The starting design was a nanobody modelled against the cellulose/chitin binding protein BQ2027_MB2009 of Mycobacterium bovis. It lay across the target's strands and neighbouring loops, using its CDRs and part of its framework.

Target sequence: ATARATLSVTSTWQTGFIARFTITNSSTAPLTDWKLEFDLPAGESVLHTWNSTVARSGTHYVLSPANWNRIIAPGGSATGGLRGGLTGSYSPPSSCLLNGQYPCT

Starting nanobody: EVQLVESGGGVVQPGRSLRLSCAASGFTLSDSFMHWVRQAPGKGLEWIGNIHPKGDTDYNPSLKSLVTISRDDSTNTLYLQMNSLRAEDTAIYYCARDGEPYGGSALTGDGYEYWGKGTLVTVSS

A model of the two together, with the target as the first chain:
Amino acid sequence: ATARATLSVTSTWQTGFIARFTITNSSTAPLTDWKLEFDLPAGESVLHTWNSTVARSGTHYVLSPANWNRIIAPGGSATGGLRGGLTGSYSPPSSCLLNGQYPCT
Amino acid sequence: EVQLVESGGGVVQPGRSLRLSCAASGFTLSDSFMHWVRQAPGKGLEWIGNIHPKGDTDYNPSLKSLVTISRDDSTNTLYLQMNSLRAEDTAIYYCARDGEPYGGSALTGDGYEYWGKGTLVTVSS
């Protein structure tokens, strides 16, 4: 694989959570205009992101680059995070894909 | 009522440092995700970084070596330390609250619930 992403929860509380992402370009060419998509279960939502922008369709979310991390140099990475809303018990995101191709690790 | 008041802007020479303050009232800073953003003349908003309720910080990586966000809970004041200022750092700087950390309300626009009026920093020789 020439690119990979992680999306990991780092903190939870009764009404919310924080998750962080890292996108790594292991290829020899720049990775441009990446997107990171995932589903959240009912009761969870993305309230705010940093180092990315977010679009929602139902329970599906797509993170797109900020202006400053749109291009990831070979061997480089981009990091960011999100604050989520939570009602009920926390469950991790599912169906996480980078660029529609690479399952998150 | 929630208020955010930025201060500390002004005209500075390139290479100098400047610390901006954001005095908060009507809520406790350590209960909120707080952000610094800026807007250069004729440009869109640029996110600088945030500080989380527990004190963790995240930054725009293109600015990370130049800025530090901190908070003084005893005075309910948020700070932005900027070093080695350049002409491209000329902008209006805003502090913003990212909604309530313990509430579930959706945020509008760029996800910021409350904004200050901003403080102008002009980097000019």

Residues are numbered sequentially along each chain, not by an antibody convention. All structures and binding outcomes described here were computed, and none was measured.

In CDR1, F33 rested on target W13, I18 and R83. In CDR2, H52 lay against target I18 and W50, and D58 paired with target R20. Framework residues E46, W47, N60 and P61 surrounded target W68. From CDR3, D98, D110 and Y112 gathered at target H48, while Y102 reached target W13. Each mutant of the nanobody was made from, and compared with, the best design up to that point, called the baseline.

The first mutant combined D56→E in CDR2 with L107→D in CDR3, replacing residues that only grazed target R20 and L47, respectively. It was predicted to bind more weakly. No reliable pose emerged, so the contacts could not explain the loss or assign it to either mutation.

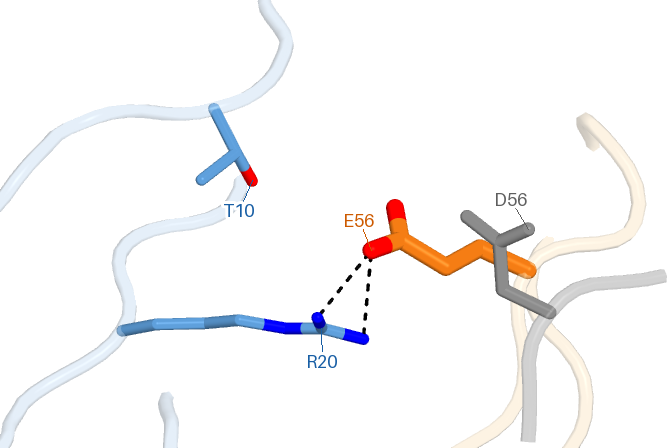
D56→E near target T10 and R20, with the old side chain in gray, the new one in orange and target residues in blue. Each close-up shows one of several predicted models, with close polar atoms joined by dashes; the discussion ignores those that don't recur across predictions.

D58→W replaced the aspartate that formed a salt bridge with target R20 and both packed against and hydrogen-bonded to target W50. Predicted binding was greatly reduced, and the nanobody's placement became uncertain. A bulky, neutral indole probably could not stand in for a small carboxylate beside the arginine.

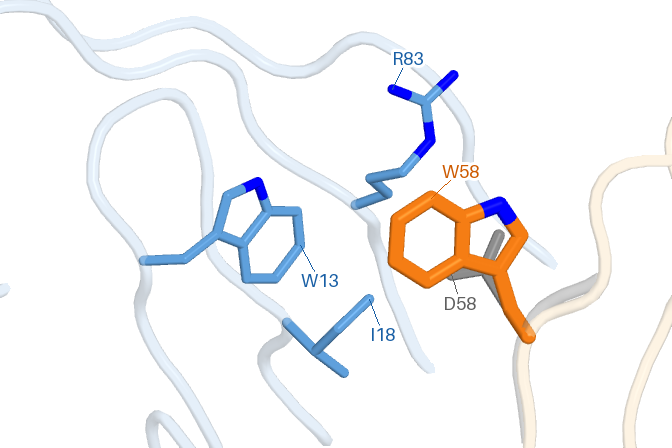
D58→W with target W13, I18 and R83, the old binder laid onto the new pose.

L107→D was then made alone, at the leucine that brushed target L47. This was predicted to impair binding slightly. D107 lay against target R56 and binder Y102 gained packing on target S45, V46 and L47, but binder D110 lost its backbone hydrogen bond to target H48, which may have outweighed those gains.

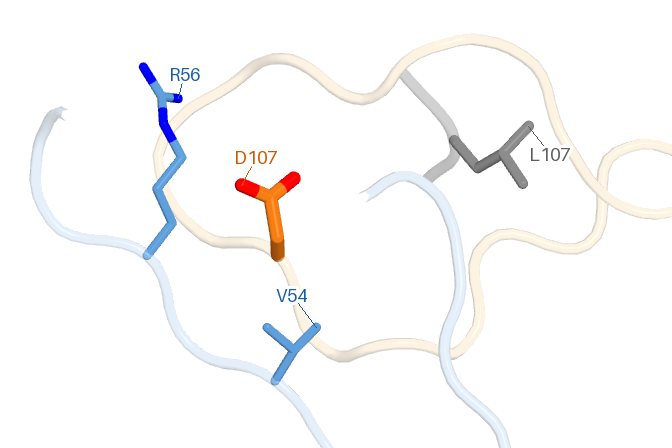
L107→D with target V54 and R56, the old binder superimposed on the new pose.

Y102→D exchanged the CDR3 ring resting on target W13 for a short acid. The mutant was expected to be a much weaker binder and could not be placed with confidence. The starting arrangement plausibly depended on that aromatic packing.

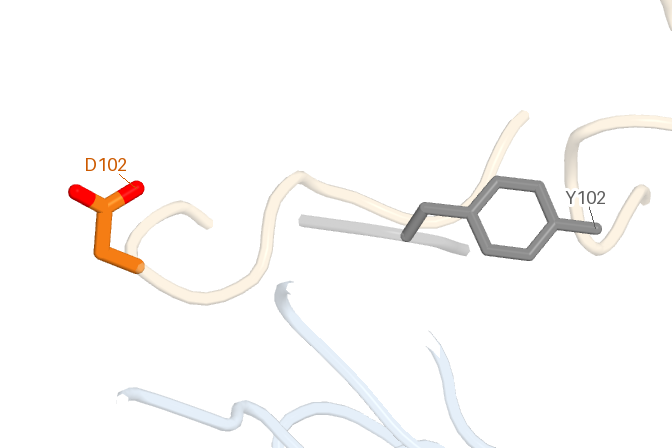
Y102→D, with the old binder laid onto the new pose and no target residue close enough to draw.

G111→A added a methyl group to a CDR3 glycine at the fringe of target H48. Predicted binding was reduced. There was no dependable pose to inspect, although the loop may have needed glycine's small size or backbone freedom here.

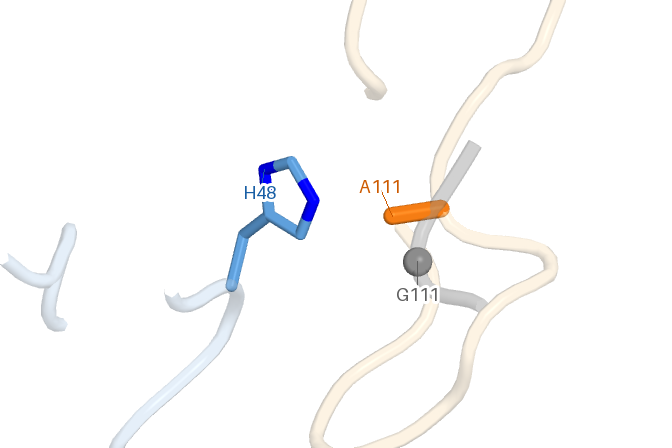
G111→A beside target H48.

P101→G was next paired with L107→D. The proline had made only glancing contact with target W13, T15 and R83, as had the leucine with target L47. Together the mutations were predicted to strengthen binding greatly, and this mutant became the baseline.

The pose shifted. D107 settled against target W50, N51, A66 and W68 and hydrogen-bonded to the backbone of N51 and S52. G101 only skimmed target L47, but binder Y102 now packed on target S45 and L47, and binder G103 bonded backbone to backbone with target V46. Binder D58 lost its hydrogen bond to target W50. Since L107→D alone had been slightly unfavourable, removing the rigid proline probably let CDR3 lie along the target strand and seat the aspartate. P101→G was not examined by itself.

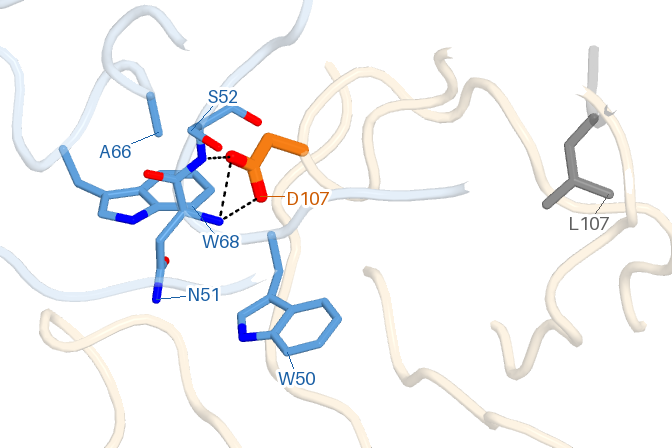
L107→D among target W50, N51, S52, A66 and W68.

T108→S removed a methyl group from a CDR3 residue in faint contact with target T53. The change was predicted to weaken binding. The serine kept no steady contact, and despite new hydrogen bonds elsewhere, packing was lost between binder W47 and target N51 and between binder Y102 and target S45 and L47. The branched threonine may have helped shape the loop.

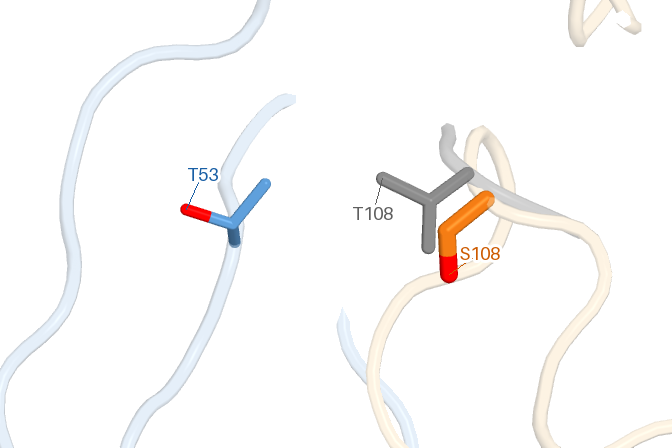
T108→S near target T53.

S105→D altered a CDR3 serine that packed on target T53 and hydrogen-bonded to target T49 and the V54 backbone. A weaker binder was expected. Aspartate kept those contacts, but others rearranged, and the backbone hydrogen bond from binder D110 to target H48 was among the losses. The cost of partly burying a charge may have contributed.

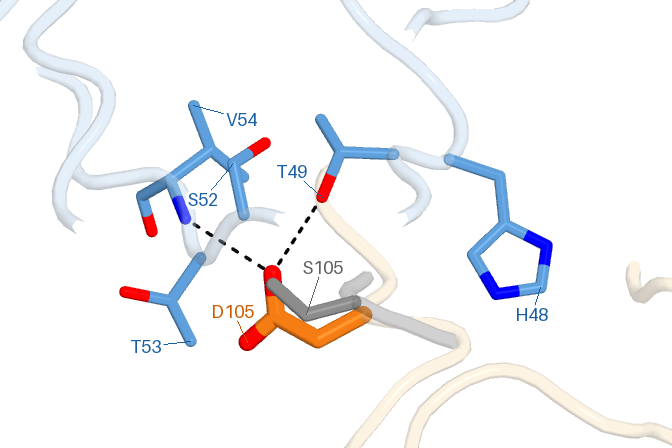
S105→D with target T49, T53 and V54.

Y102→E placed an acid where tyrosine now lay on target S45 and L47. Predicted binding was improved, and the mutation was carried forward. Glutamate still packed on S45 and formed a salt bridge with target R56, the likely source of the gain. The earlier Y102→D had differed in both reach and setting: aspartate is shorter, and it had entered a pose in which this position faced target W13.

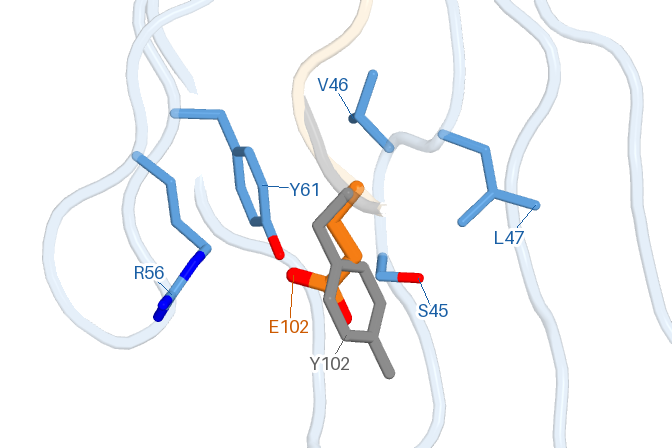
Y102→E with target S45, L47 and R56.

D98→Q neutralised a CDR3 residue that packed on target H48 and R83, hydrogen-bonding to the former and forming a salt bridge with the latter. Predicted binding was essentially unchanged, and D98 was retained. Glutamine kept only the packing on H48. Hydrogen bonds regained from binder D58 to target W50 and binder S105 to target T49 may have compensated.

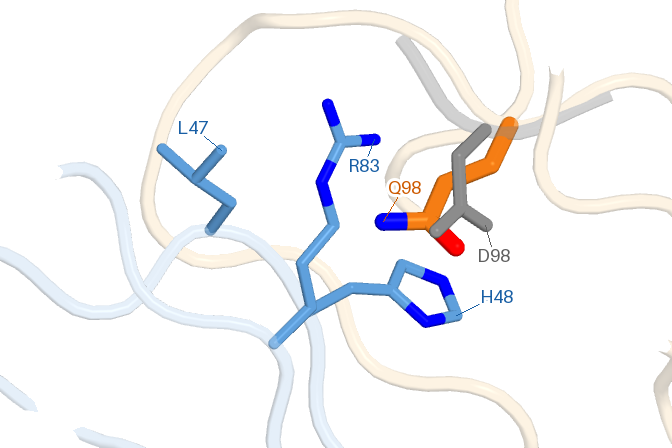
D98→Q near target L47, H48 and R83.

Y112→F removed the hydroxyl from the ring lying against target H48. The mutant was expected to bind about as well as the baseline and was not adopted. Phenylalanine packed on the same histidine, suggesting that the hydroxyl contributed little.

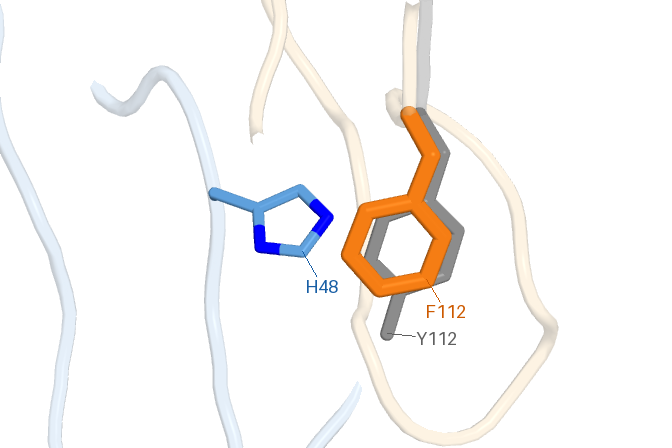
Y112→F against target H48.

F33→L put a smaller, aliphatic side chain at the CDR1 position touching target W13, I18 and R83. It was predicted to improve binding slightly and joined the baseline. Leucine packed on target W50 and R83. In CDR2, N50 gained contact with target W50, K54 reached target S11, and the T57 backbone hydrogen-bonded to target R20. Less bulk perhaps let that loop settle closer, although binder D98 lost its hydrogen bond to target H48.

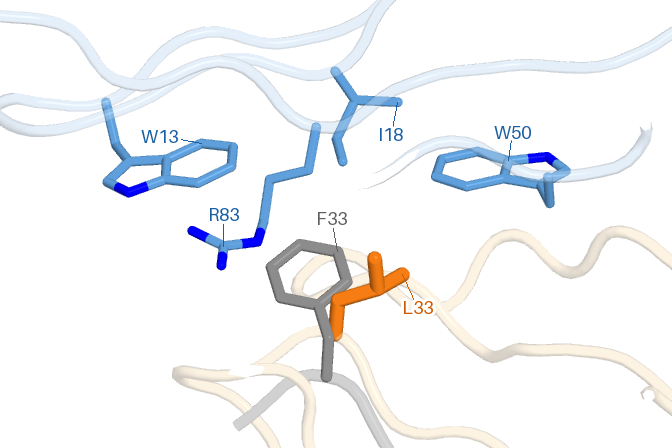
F33→L among target W13, I18, W50 and R83.

G104→T added a branched side chain to a CDR3 glycine whose backbone paired with that of target L47 and T49. The mutation was predicted to impair binding. The pairing survived, and threonine added a hydrogen bond to the L47 backbone, so local contacts did not explain the result. Lost packing of binder E102 on target S45 and binder D107 on target A66 hinted at strain along the loop.

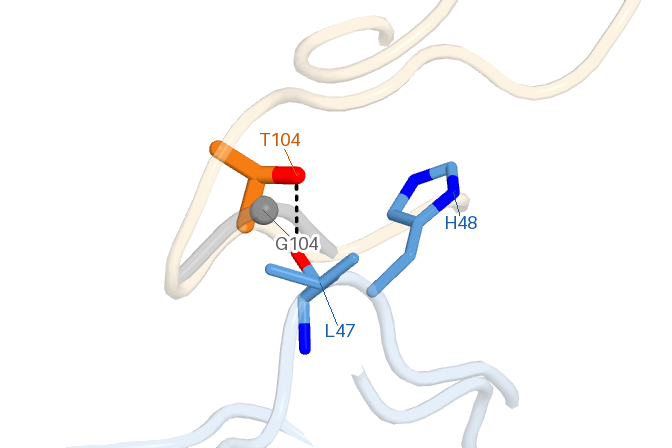
G104→T beside target L47 and H48.

G103→M and G104→H together replaced the glycines bonded to the target backbone at V46, L47 and T49. Predicted binding was reduced. The backbone bonds persisted, methionine lay on target V54, A55, R56 and Y61, and histidine met target H48. However, binder E100 lost its salt bridge to target R83, as did binder E102 to target R56. The added bulk may have disrupted charge pairs worth more than the new packing, though neither mutation could be singled out.

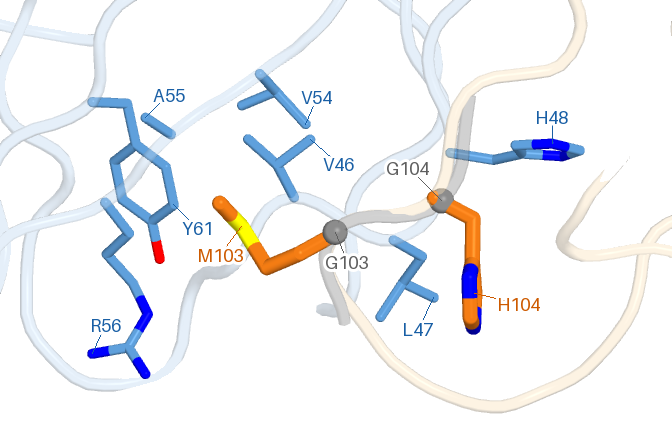
G103→M and G104→H with target V46, L47, H48, V54, R56 and Y61.

L33→F was combined with D107→S, changing the leucine on target W50 and R83 and the aspartate on target A66 and W68. This mutant was expected to be a weaker binder. Phenylalanine resumed its former contacts, and the CDR2 contacts gained with leucine disappeared. Serine kept the aspartate's packing and hydrogen-bonded to the target S52 backbone. Because leucine's advantage had been slight, the serine may have shared responsibility, although its contacts showed no obvious defect.

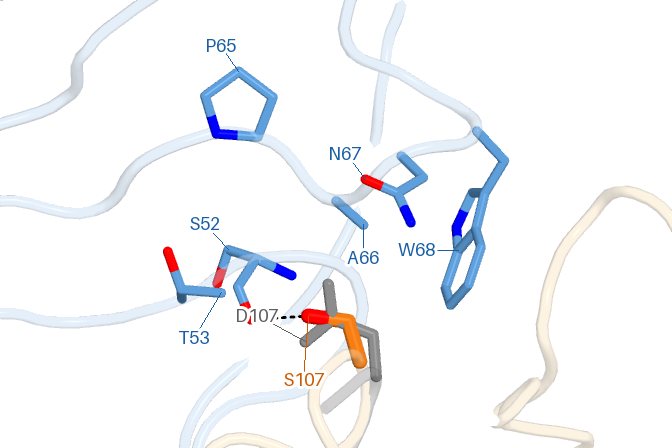
D107→S with target S52, A66 and W68.

A106→P was also paired with D107→S. The alanine had packed on target W50 and bonded backbone to backbone with target T49, while the aspartate rested on target A66 and W68. The pair was predicted to weaken binding severely. Proline touched T49 and W50 without the backbone bond, and serine kept only W68. Backbone bonds from binder G103 to target V46 and binder G104 to target L47 also vanished. Proline has no amide hydrogen and plausibly disturbed the strand pairing, but its effect was not isolated.

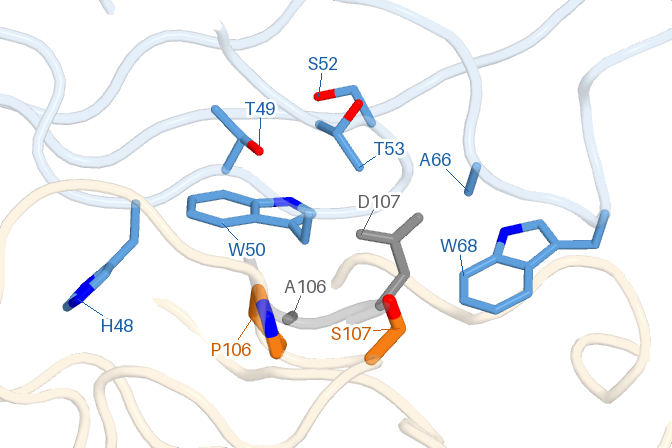
A106→P and D107→S with target T49, W50, A66 and W68.

S105→H enlarged the serine that by then packed on target T53 and hydrogen-bonded to the target S52 backbone. Predicted binding hardly changed, and the serine stayed. Histidine preserved these contacts and added packing on target S52 and W68, perhaps offset by packing lost at binder L33, N50 and K54. Set beside S105→D, this suggested that the site tolerated size better than negative charge.

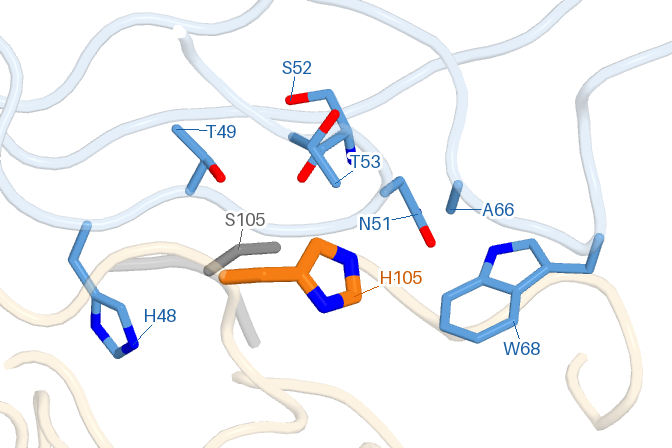
S105→H near target S52, T53 and W68.

D56→Q and Y112→H changed the aspartate at the edge of target R20 and the tyrosine on target H48. Predicted binding was sharply reduced, with no trustworthy pose. Histidine may have replaced the larger, less polar ring poorly, but both mutants that altered D56 had fared badly, and the cause remained unresolved.

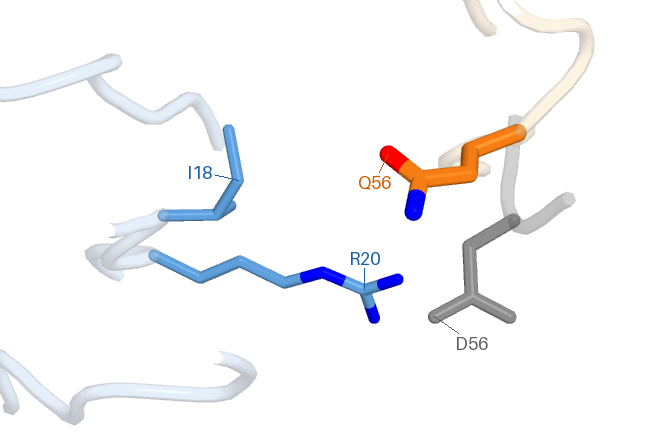
D56→Q near target I18 and R20.

The best design overall carried F33→L, P101→G, Y102→E and L107→D. It was expected to be a much stronger binder than the starting nanobody, and its interface was modelled with confidence.

Final nanobody: EVQLVESGGGVVQPGRSLRLSCAASGFTLSDSLMHWVRQAPGKGLEWIGNIHPKGDTDYNPSLKSLVTISRDDSTNTLYLQMNSLRAEDTAIYYCARDGEGEGGSADTGDGYEYWGKGTLVTVSS

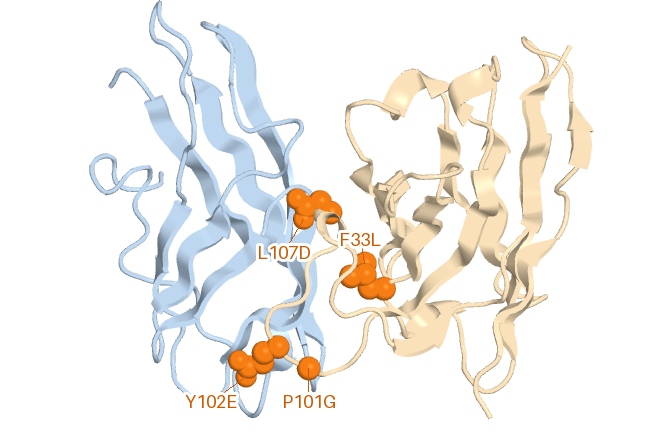
The whole final complex, with the target in pale blue, the binder in pale orange and side chains that differ from the start as orange spheres.

Against this target, the predictions favoured above all a CDR3 able to pair its backbone with the target strand from V46 to T49. Binder G103, G104 and A106 made that pairing, in a pose that arose when glycine at 101 accompanied aspartate at 107, beside target A66 and W68. Acidic side chains suited the target's arginines: binder D58 met R20, E102 met R56, and D98 and E100 met R83, although glutamine was tolerated at 98. Packing completed the interface, with leucine slightly preferred at binder position 33 against target W50, binder W47 and H52 on that same tryptophan, and tyrosine or phenylalanine at 112 against target H48.

The predictions disfavoured tryptophan at binder position 58, aspartate at 105, serine at 108, added side chains at 104 or 111 and, in the starting pose, aspartate at 102. Proline at 106, serine at 107, methionine at 103 and changes at 56 were also suspect, though seen only in double mutants. Extra contacts often brought no predicted benefit, and preserving the path of the CDR3 backbone appeared to matter more.